Substitutions in a nanobody against a Bacillaceae DUF2507 domain-containing protein

The surface that the nanobody covered on its target, a DUF2507 domain-containing protein from Bacillaceae, was formed by helices and neighbouring loops. It combined a hydrophobic patch, a stretch of small and polar residues, and a charged loop.

Target sequence: MQKERLALNHALMIEMVRSNGVQDSEFLQMLENGNSAGFERFGEGIPDWQTLIDFYNGDPDKLRNAIQTGYRITFLTKGALKSLLGIKFGLERDVAFRDGGYYLDQVKLSGNQLKELKEIISANWEIIEENQNDSMYELRIALINPPGE

Starting nanobody sequence: QVQLQESGGGLVQAGGSLRLSCAASGSTSSIYLMGWYRQAPGKEREFVAGIASNGRTNYADSVKGRFTISRDNAKNTVYLQMNSLKPEDTAVYYCAVTFAILAPGRPMLLDDVDYWGQGTQVTVSS

Predicted structure:
């Protein structure tokens, strides 16, 4: 089954809701209600929650499918990738990994977390597995076509 | 991909005003923060002002009360109104955007910037 493709902002919003302990069924009910105020508890004003509700209203099957069966991000900037690692996997930006310009280095994920990342990460990033120690992987995540090459 | 085009720089007398603009084009629907940095000769690039998609603003202490950032979401354009300009405001001013979600009130760090403009020169003569 082909996964839905999401813009990075919608993917980050999904993961922000999930990271706050909201089950997918409750999340879908909140989207049906259409009230952006209900999302403000997850981050007042920083993500524009109305854009997620607008997406749902315009194509409810697509967003529902993305939540229920999975998604892949169409394109991630480095900034959005750092946010994804923090929101979804608890990797504190600028502390838990190193920013090398066109790559992130020393990214440590469990096998399950690595599998999840591989399922959603956009095609502009390559995951390089540098080490495995016990149940943990140390990764470099590098931009495939960095500017200025 | 996002491209940034700055305008509005120039030469101005101390105490004067300038208004900078930066238009973003390309895949802009997801930009969370837009802002301005500046770099004087021989100095590091420093944060000036930022504005989130919801209108929330943040300013460097050195420009508070003199500079006002605003945003036109329909045009994907950010503005910097610079009043009461001082010779120490002389610098190249760079437009910056990020798709990162940052904590409230935290300035956009240099490493958080996803795209930079080419820069526009502001020169304040005494």
């Amino acid at each position: 089954m082909q996964k839905e493709r999401l813009a990075l902002n919608h993917a980050l919003m999904i993961e922000m809701v999930r990271s706050n302990g909201v089950q997918d069924s409750e999340f879908l009910q909140m989207l049906e209600n259409g009230n952006s105020a209900g999302f403000e508890r997850f981050g007042e004003g920083i993500p524009d929650w109305q854009t997620l509700i607008d997406f749902y209203n315009g194509d409810p099957d697509k967003l529902r499918n993305a939540i229920q069966t999975g998604y892949r991000i169409t394109f991630l900037t480095k900034g959005a990738l750092k946010s994804l690692l923090g929101i979804k996997f608890g990797l504190e930006r600028d502390v838990a990994f190193r920013d090398g310009g066109y790559y992130l280095d020393q990214v440590k994920l469990s096998g399950n977390q690595l599998k999840e990342l591989k399922e959603i990460i956009s095609a502009n990033w390559e995951i390089i597995e540098e080490n495995q120690n016990d149940s943990m992987y140390e990764l470099r995540i590098a931009l495939i076509n960095p500017p200025g090459e | 991909q996002v491209q940034l085009q700055e305008s509005g720089g120039g030469l101005v007398q101390a105490g004067g005003s300038l208004r900078l603009s930066c238009a973003a084009s390309g895949s802009t629907s997801s930009i969370y923060l837009m802002g301005w940095y500046r770099q004087a000769p021989g100095k590091e690039r420093e944060f000036v002002a930022g504005i989130a998609s919801n209108g929330r603003t943040n300013y460097a202490d050195s420009v508070k009360g003199r500079f006002t950032i605003s945003r036109d979401n329909a045009k994907n354009t950010v503005y910097l109104q610079m009043n009461s300009l001082k010779p120490e405001d002389t610098a190249v001013y760079y437009c910056a955007v990020t798709f990162a979600i940052l904590a409230p009130g935290r300035p956009m760090l240099l490493d958080d910037v996803d795209y930079w403009g080419q820069g526009t020169q502001v020169t304040v003569s005494s």

Residues were numbered sequentially along each chain, not by an antibody scheme. All structures and effects on binding were computed, so they are plausible estimates rather than measurements.

In the starting model, binder Ile101 in CDR3 lay against target Leu12, Met16 and Ile46. Binder Asp114 hydrogen-bonded to target Thr77 and Gly79, and binder Asp112 paired with target Arg93. CDR1 reached target Leu8 and Asn9, and CDR2 reached target Gly45. Each candidate was made from, and compared with, the best design so far, termed the incumbent.

1. S53T+A100D was predicted to bind far worse than the starting design. Binder Ser53 in CDR2 had grazed target Asp48, and binder Ala100 in CDR3 had rested on the helical target residue Gly79. The candidate could not be placed reliably. A larger, charged side chain at position 100 may have been hard to accommodate in this setting, but the two substitutions were not separated.

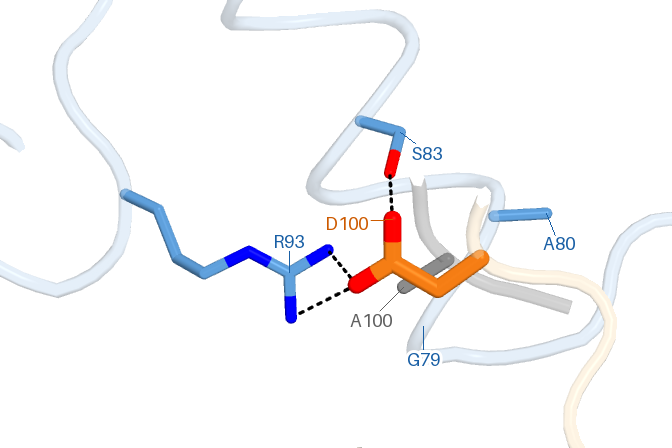
A100D is shown with target Gly79, Ala80, Ser83 and Arg93, with the old side chain in gray, the new one in orange and target residues in blue. Dashes in these pictures mark polar contacts in a single prediction; a bond that most other predictions lack is treated as absent in the text.

2. F99N gave a predicted gain and became the incumbent. Binder Phe99 in CDR3 had lain against target Leu8 and Thr77. Asparagine kept both contacts and added a hydrogen bond to Thr77, suggesting that a compact amide suited the threonine hydroxyl better than an aromatic ring did. Binder Leu102 also came into contact with target Arg93.

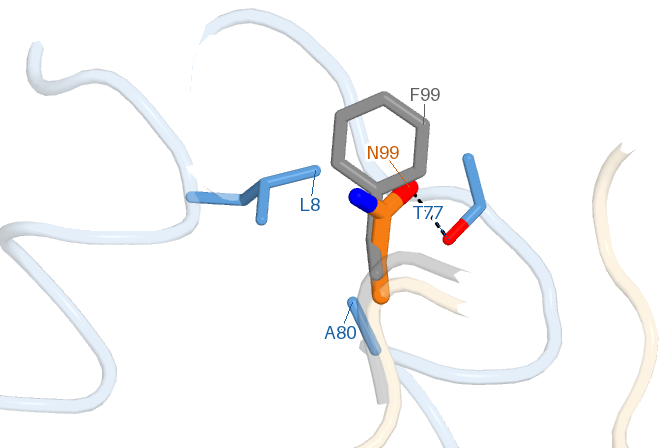
F99N is shown with target Leu8, Thr77 and Ala80.

3. A100D alone was predicted to be very harmful. Binder Ala100 had sat against target Gly79, and with aspartate no dependable binding mode emerged. A carboxylate is costly to strip of water unless polar partners compensate, and this version of the loop may not have brought it within their reach.

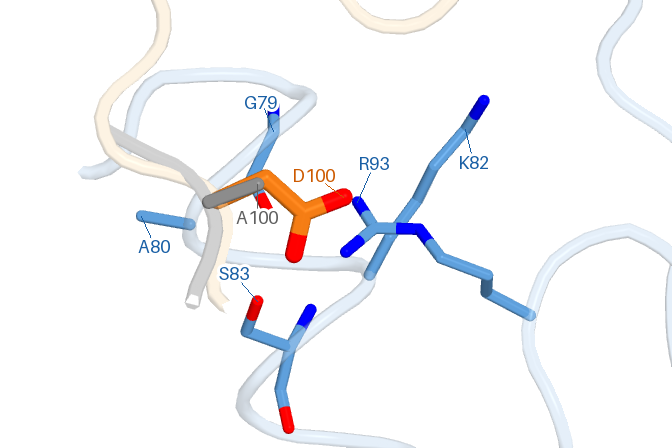
A100D, laid onto the earlier design's pose, is shown with target Gly79, Lys82, Ser83 and Arg93.

4. N54S+N99Q+D111Y came out far behind in the prediction. Binder Asn54 had hydrogen-bonded to the backbone of target Glu44, binder Asn99 to target Thr77, and the backbone of binder Asp111 to target Lys82. Tyrosine removed a negative charge near target Asp99 but added bulk, while the other substitutions altered the reach of hydrogen-bonding groups. Without a reliable complex, the loss could not be assigned to any one change.

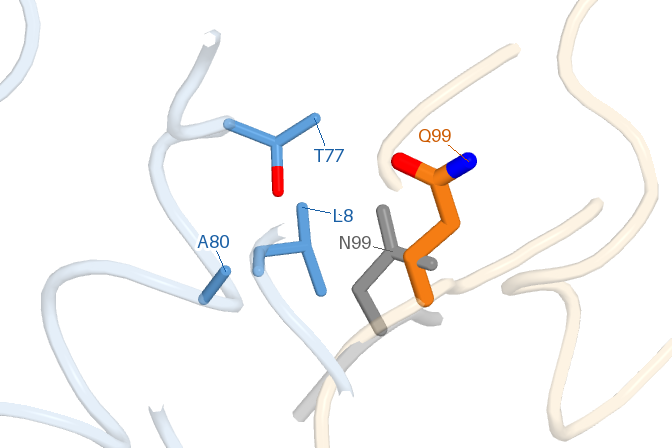
N99Q is shown with target Leu8, Thr77 and Ala80.

5. L109R produced a large predicted loss. Binder Leu109 in CDR3 had made no consistent target contact, whereas arginine formed a salt bridge with target Asp94. Elsewhere, binder Asn54 lost its packing against target Gly45. These contacts did not explain the size of the loss, although they showed that an added salt bridge was no guarantee of improvement.

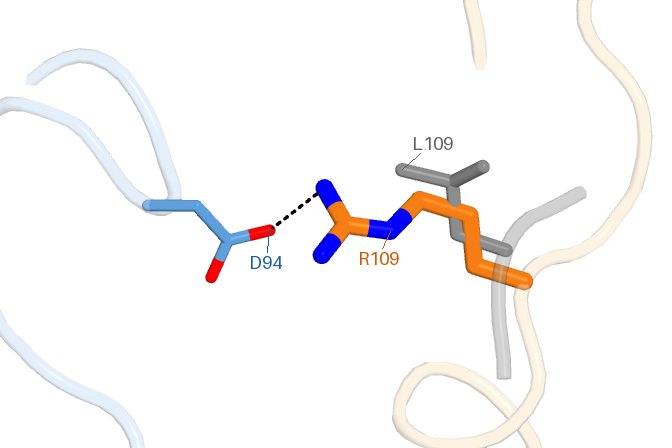
L109R is shown with target Asp94.

6. T98E+L102V+R106K was predicted to impair binding severely. In CDR3, binder Thr98 had brushed target Gly79, while binder Leu102 had leaned on target Arg93 with the like-charged binder Arg106 nearby. The substitutions introduced an acid, shortened a packing side chain and left the positive charge in place. The resulting complex was too uncertain to show which mattered.

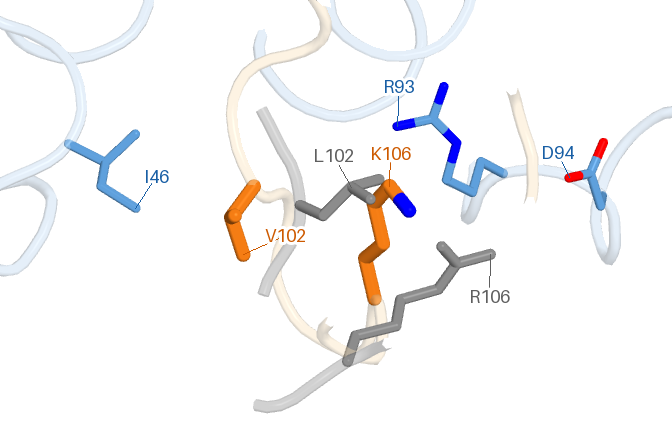
R106K and L102V, laid onto the earlier design's pose, are shown with target Ile46, Arg93 and Asp94.

7. D114N was predicted to bind far worse. Binder Asp114 in CDR3 had packed against target Thr77 and hydrogen-bonded to both that residue and the backbone of target Gly79. The candidate had no well-defined placement. Because asparagine is similar in size, the site probably depended on the charge or on having two oxygen acceptors, both of which suit hydroxyl and backbone NH donors.

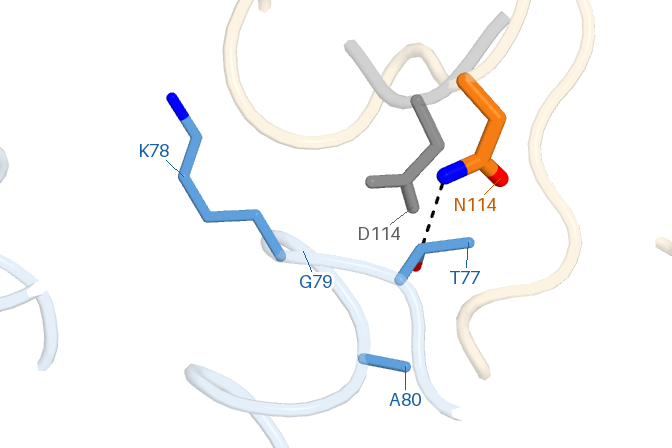
D114N is shown with target Thr77, Lys78, Gly79 and Ala80.

8. Y32V+S53T came out ahead in the prediction and was carried forward with F99N. In the incumbent, binder Tyr32 in CDR1 had lain against target Ile46 and Pro47; valine only grazed Ile46. The faint contacts of binder residue 53 moved from target Gly45 and Ile46 to Ile46, Pro47 and Asp48. Removing the ring may have eased the fit against this target loop, but the contacts offered no clear explanation, and neither substitution was isolated.

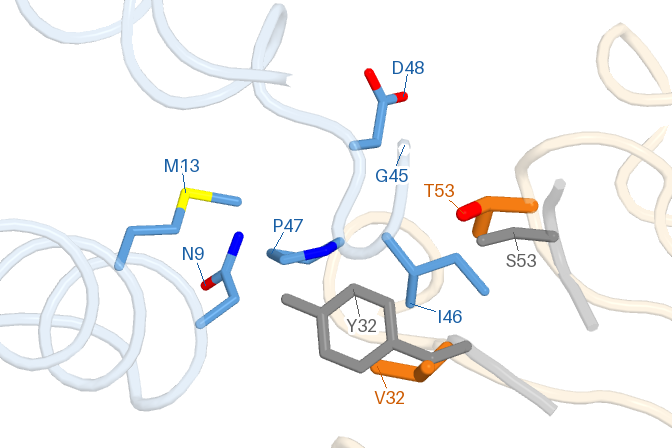
Y32V and S53T are shown with target Asn9, Gly45, Ile46, Pro47 and Asp48.

9. A100D, made alone on the new incumbent, gave a large predicted loss. The contact between binder Ala100 and target Gly79 gave way to an unresolved binding mode. The changes in CDR1 and CDR2 were evidently not sufficient to accommodate the aspartate.

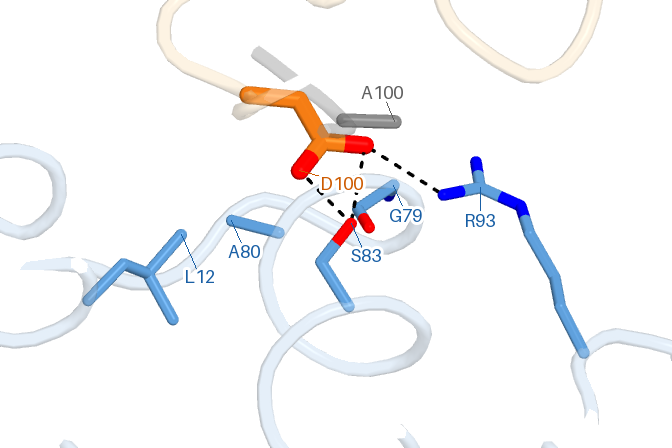
A100D is shown with target Leu12, Gly79, Ser83 and Arg93.

10. S29Y+I101V+P104D was predicted to be strongly harmful. Binder Ser29 had lightly touched target Asn9 and Thr51, and binder Pro104 had rested on target Glu44. Binder Ile101 had nestled against target Leu12, Met16 and Pro47, with a backbone hydrogen bond to target Ser83. No trustworthy complex was obtained. Poorer hydrophobic filling by valine, an acid beside Glu44 and the bulk of tyrosine were all possible causes.

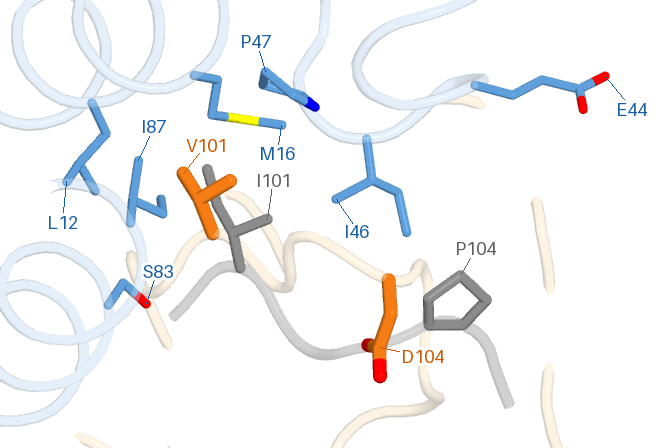
I101V and P104D are shown with target Leu12, Met16, Glu44, Pro47 and Ser83.

11. S29K+A100D fell far behind in the prediction. Lysine replaced binder Ser29, a marginal neighbour of target Asn9 and Thr51, while aspartate replaced the alanine facing target Gly79. The nanobody could not be positioned with confidence. Since A100D alone had behaved similarly on this incumbent, the lysine's own effect remained unknown.

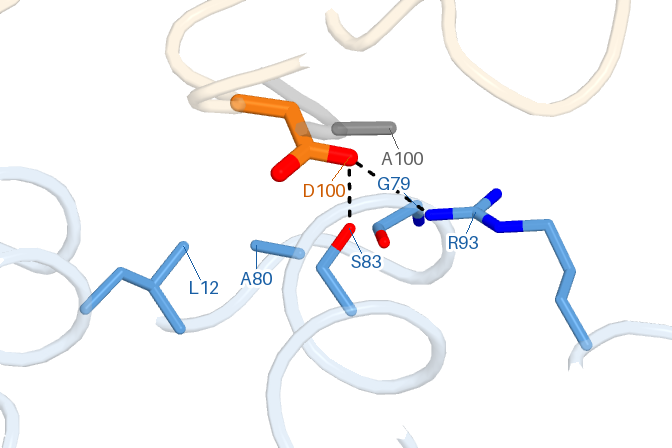
A100D is shown beside target Leu12, Gly79, Ala80, Ser83 and Arg93.

12. N99H+A100D was predicted to impair binding greatly. Binder Asn99 had touched target Leu8 and hydrogen-bonded to target Thr77, next to the contact between binder Ala100 and target Gly79. No reliable new contacts could be read. Histidine did not offset the loss already seen with aspartate in this background.

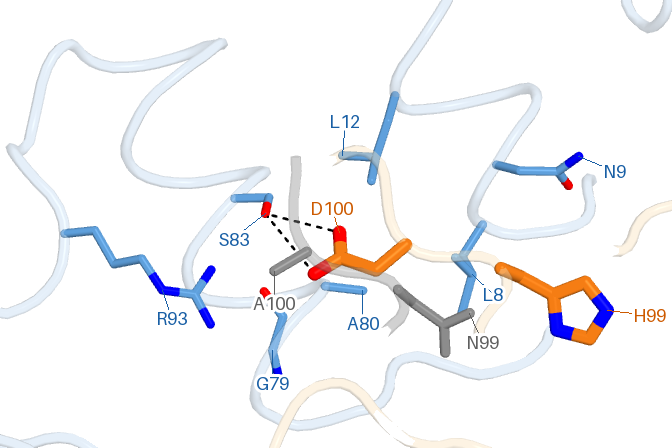
A100D and N99H are shown with target Leu8, Asn9, Gly79, Ser83 and Arg93.

13. A100H+L102W+D112Q brought a large predicted loss. Binder Ala100 had met target Gly79, while binder Leu102 and Asp112 had engaged target Arg93 through packing and a salt bridge, respectively. Crowding by the two rings or removal of the acid could have been responsible, but the modelled complex was too uncertain to distinguish them.

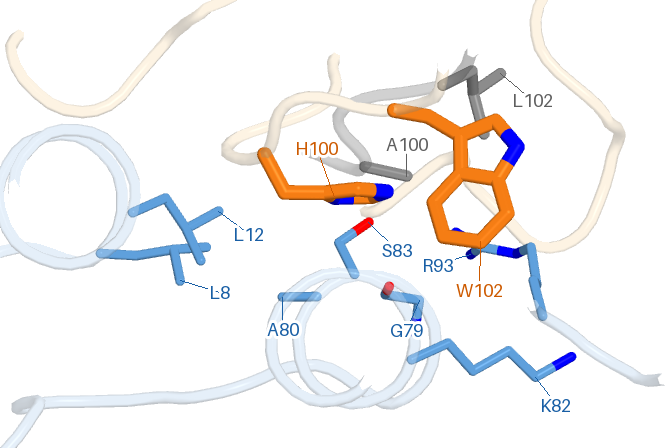
A100H and L102W are shown with target Leu12, Gly79, Lys82, Ser83 and Arg93.

14. S30D+T53S+I101L was predicted to bind much worse. Binder residue 30 shifted its packing from target Asn9 to Leu8, and binder residue 53 lost its light contacts with target Ile46, Pro47 and Asp48. Binder Leu101 retained the isoleucine's partners, target Leu12, Met16, Pro47 and Ser83. An acid against a hydrophobic residue may have been costly, though the other substitutions could not be cleared.

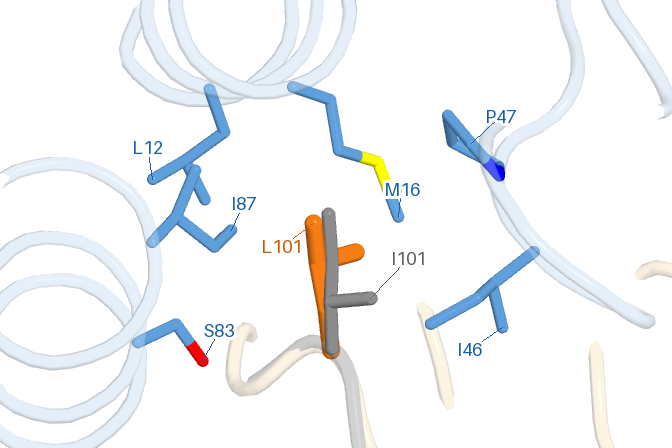
I101L is shown with target Leu12, Met16, Pro47 and Ser83.

15. A100D+P104A+L109R was predicted to improve binding and became the incumbent. Binder Asp100 kept the contact with target Gly79 and added a hydrogen bond to target Ser83 and a salt bridge with target Arg93. Binder residue 104 moved from target Glu44 to Ile46, and binder Arg109 paired with target Asp94, where leucine had lacked a steady partner. Binder Leu102 left Arg93 for packing and a backbone hydrogen bond with Ser83, and binder Val32 settled against Ile46. A100D and, on an earlier incumbent, L109R had each been predicted to be very harmful alone. Replacing the rigid proline may have let CDR3 rearrange to satisfy the new charges, but P104A was never examined by itself.

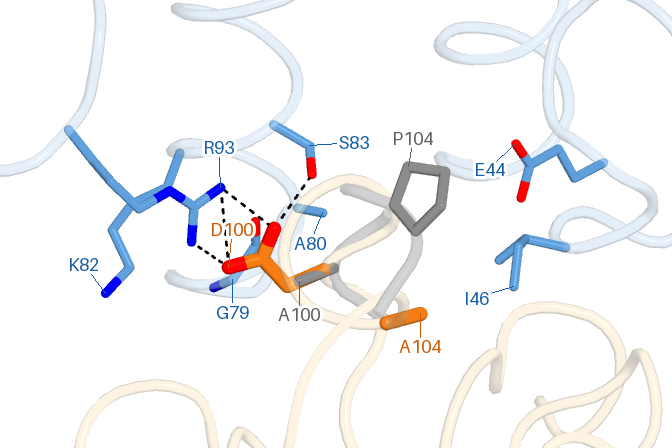
A100D and P104A are shown with target Glu44, Ile46, Gly79, Ser83 and Arg93.

Candidate 15 was the best design overall. It carried Y32V+S53T+F99N+A100D+P104A+L109R, had a confidently modelled interface and was predicted to bind far better than the starting nanobody.

Final nanobody sequence: QVQLQESGGGLVQAGGSLRLSCAASGSTSSIVLMGWYRQAPGKEREFVAGIATNGRTNYADSVKGRFTISRDNAKNTVYLQMNSLKPEDTAVYYCAVTNDILAAGRPMRLDDVDYWGQGTQVTVSS

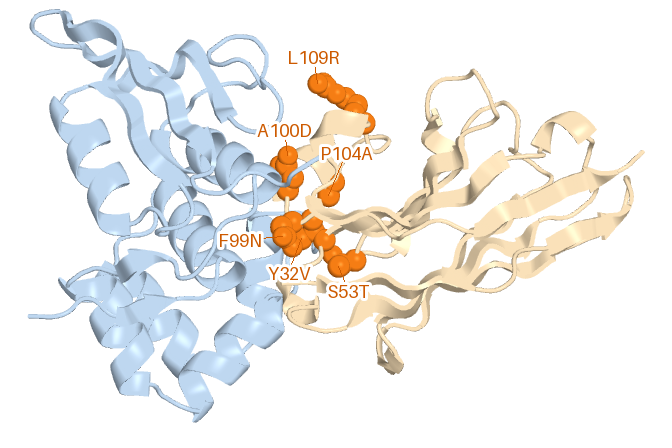
The final complex is shown with the target in pale blue, the binder in pale orange and the side chains that differ from the start as orange spheres.

Taken together, the predictions favored an interface carried mainly by CDR3. Single substitutions supported asparagine over phenylalanine at binder position 99 and aspartate over asparagine at 114, each hydrogen-bonding to target Thr77. Every incumbent also kept the hydrophobic binder Ile101 against target Leu12 and Met16, and the acidic binder Asp112, which paired with target Arg93. Compact valine and threonine at binder positions 32 and 53 were favored as a pair beside the target loop around Ile46.

An acid at binder position 100 and arginine at 109, complementing target Arg93 and Asp94, were favored only together and with alanine at 104. The predictions argued against adding either charge alone to the proline-containing loop, and against neutralizing binder Asp114. Less certainly, because the changes came in groups, they also disfavored bulky rings at binder positions 100 and 102, replacement of binder Ile101, and removal of the acid at binder position 112.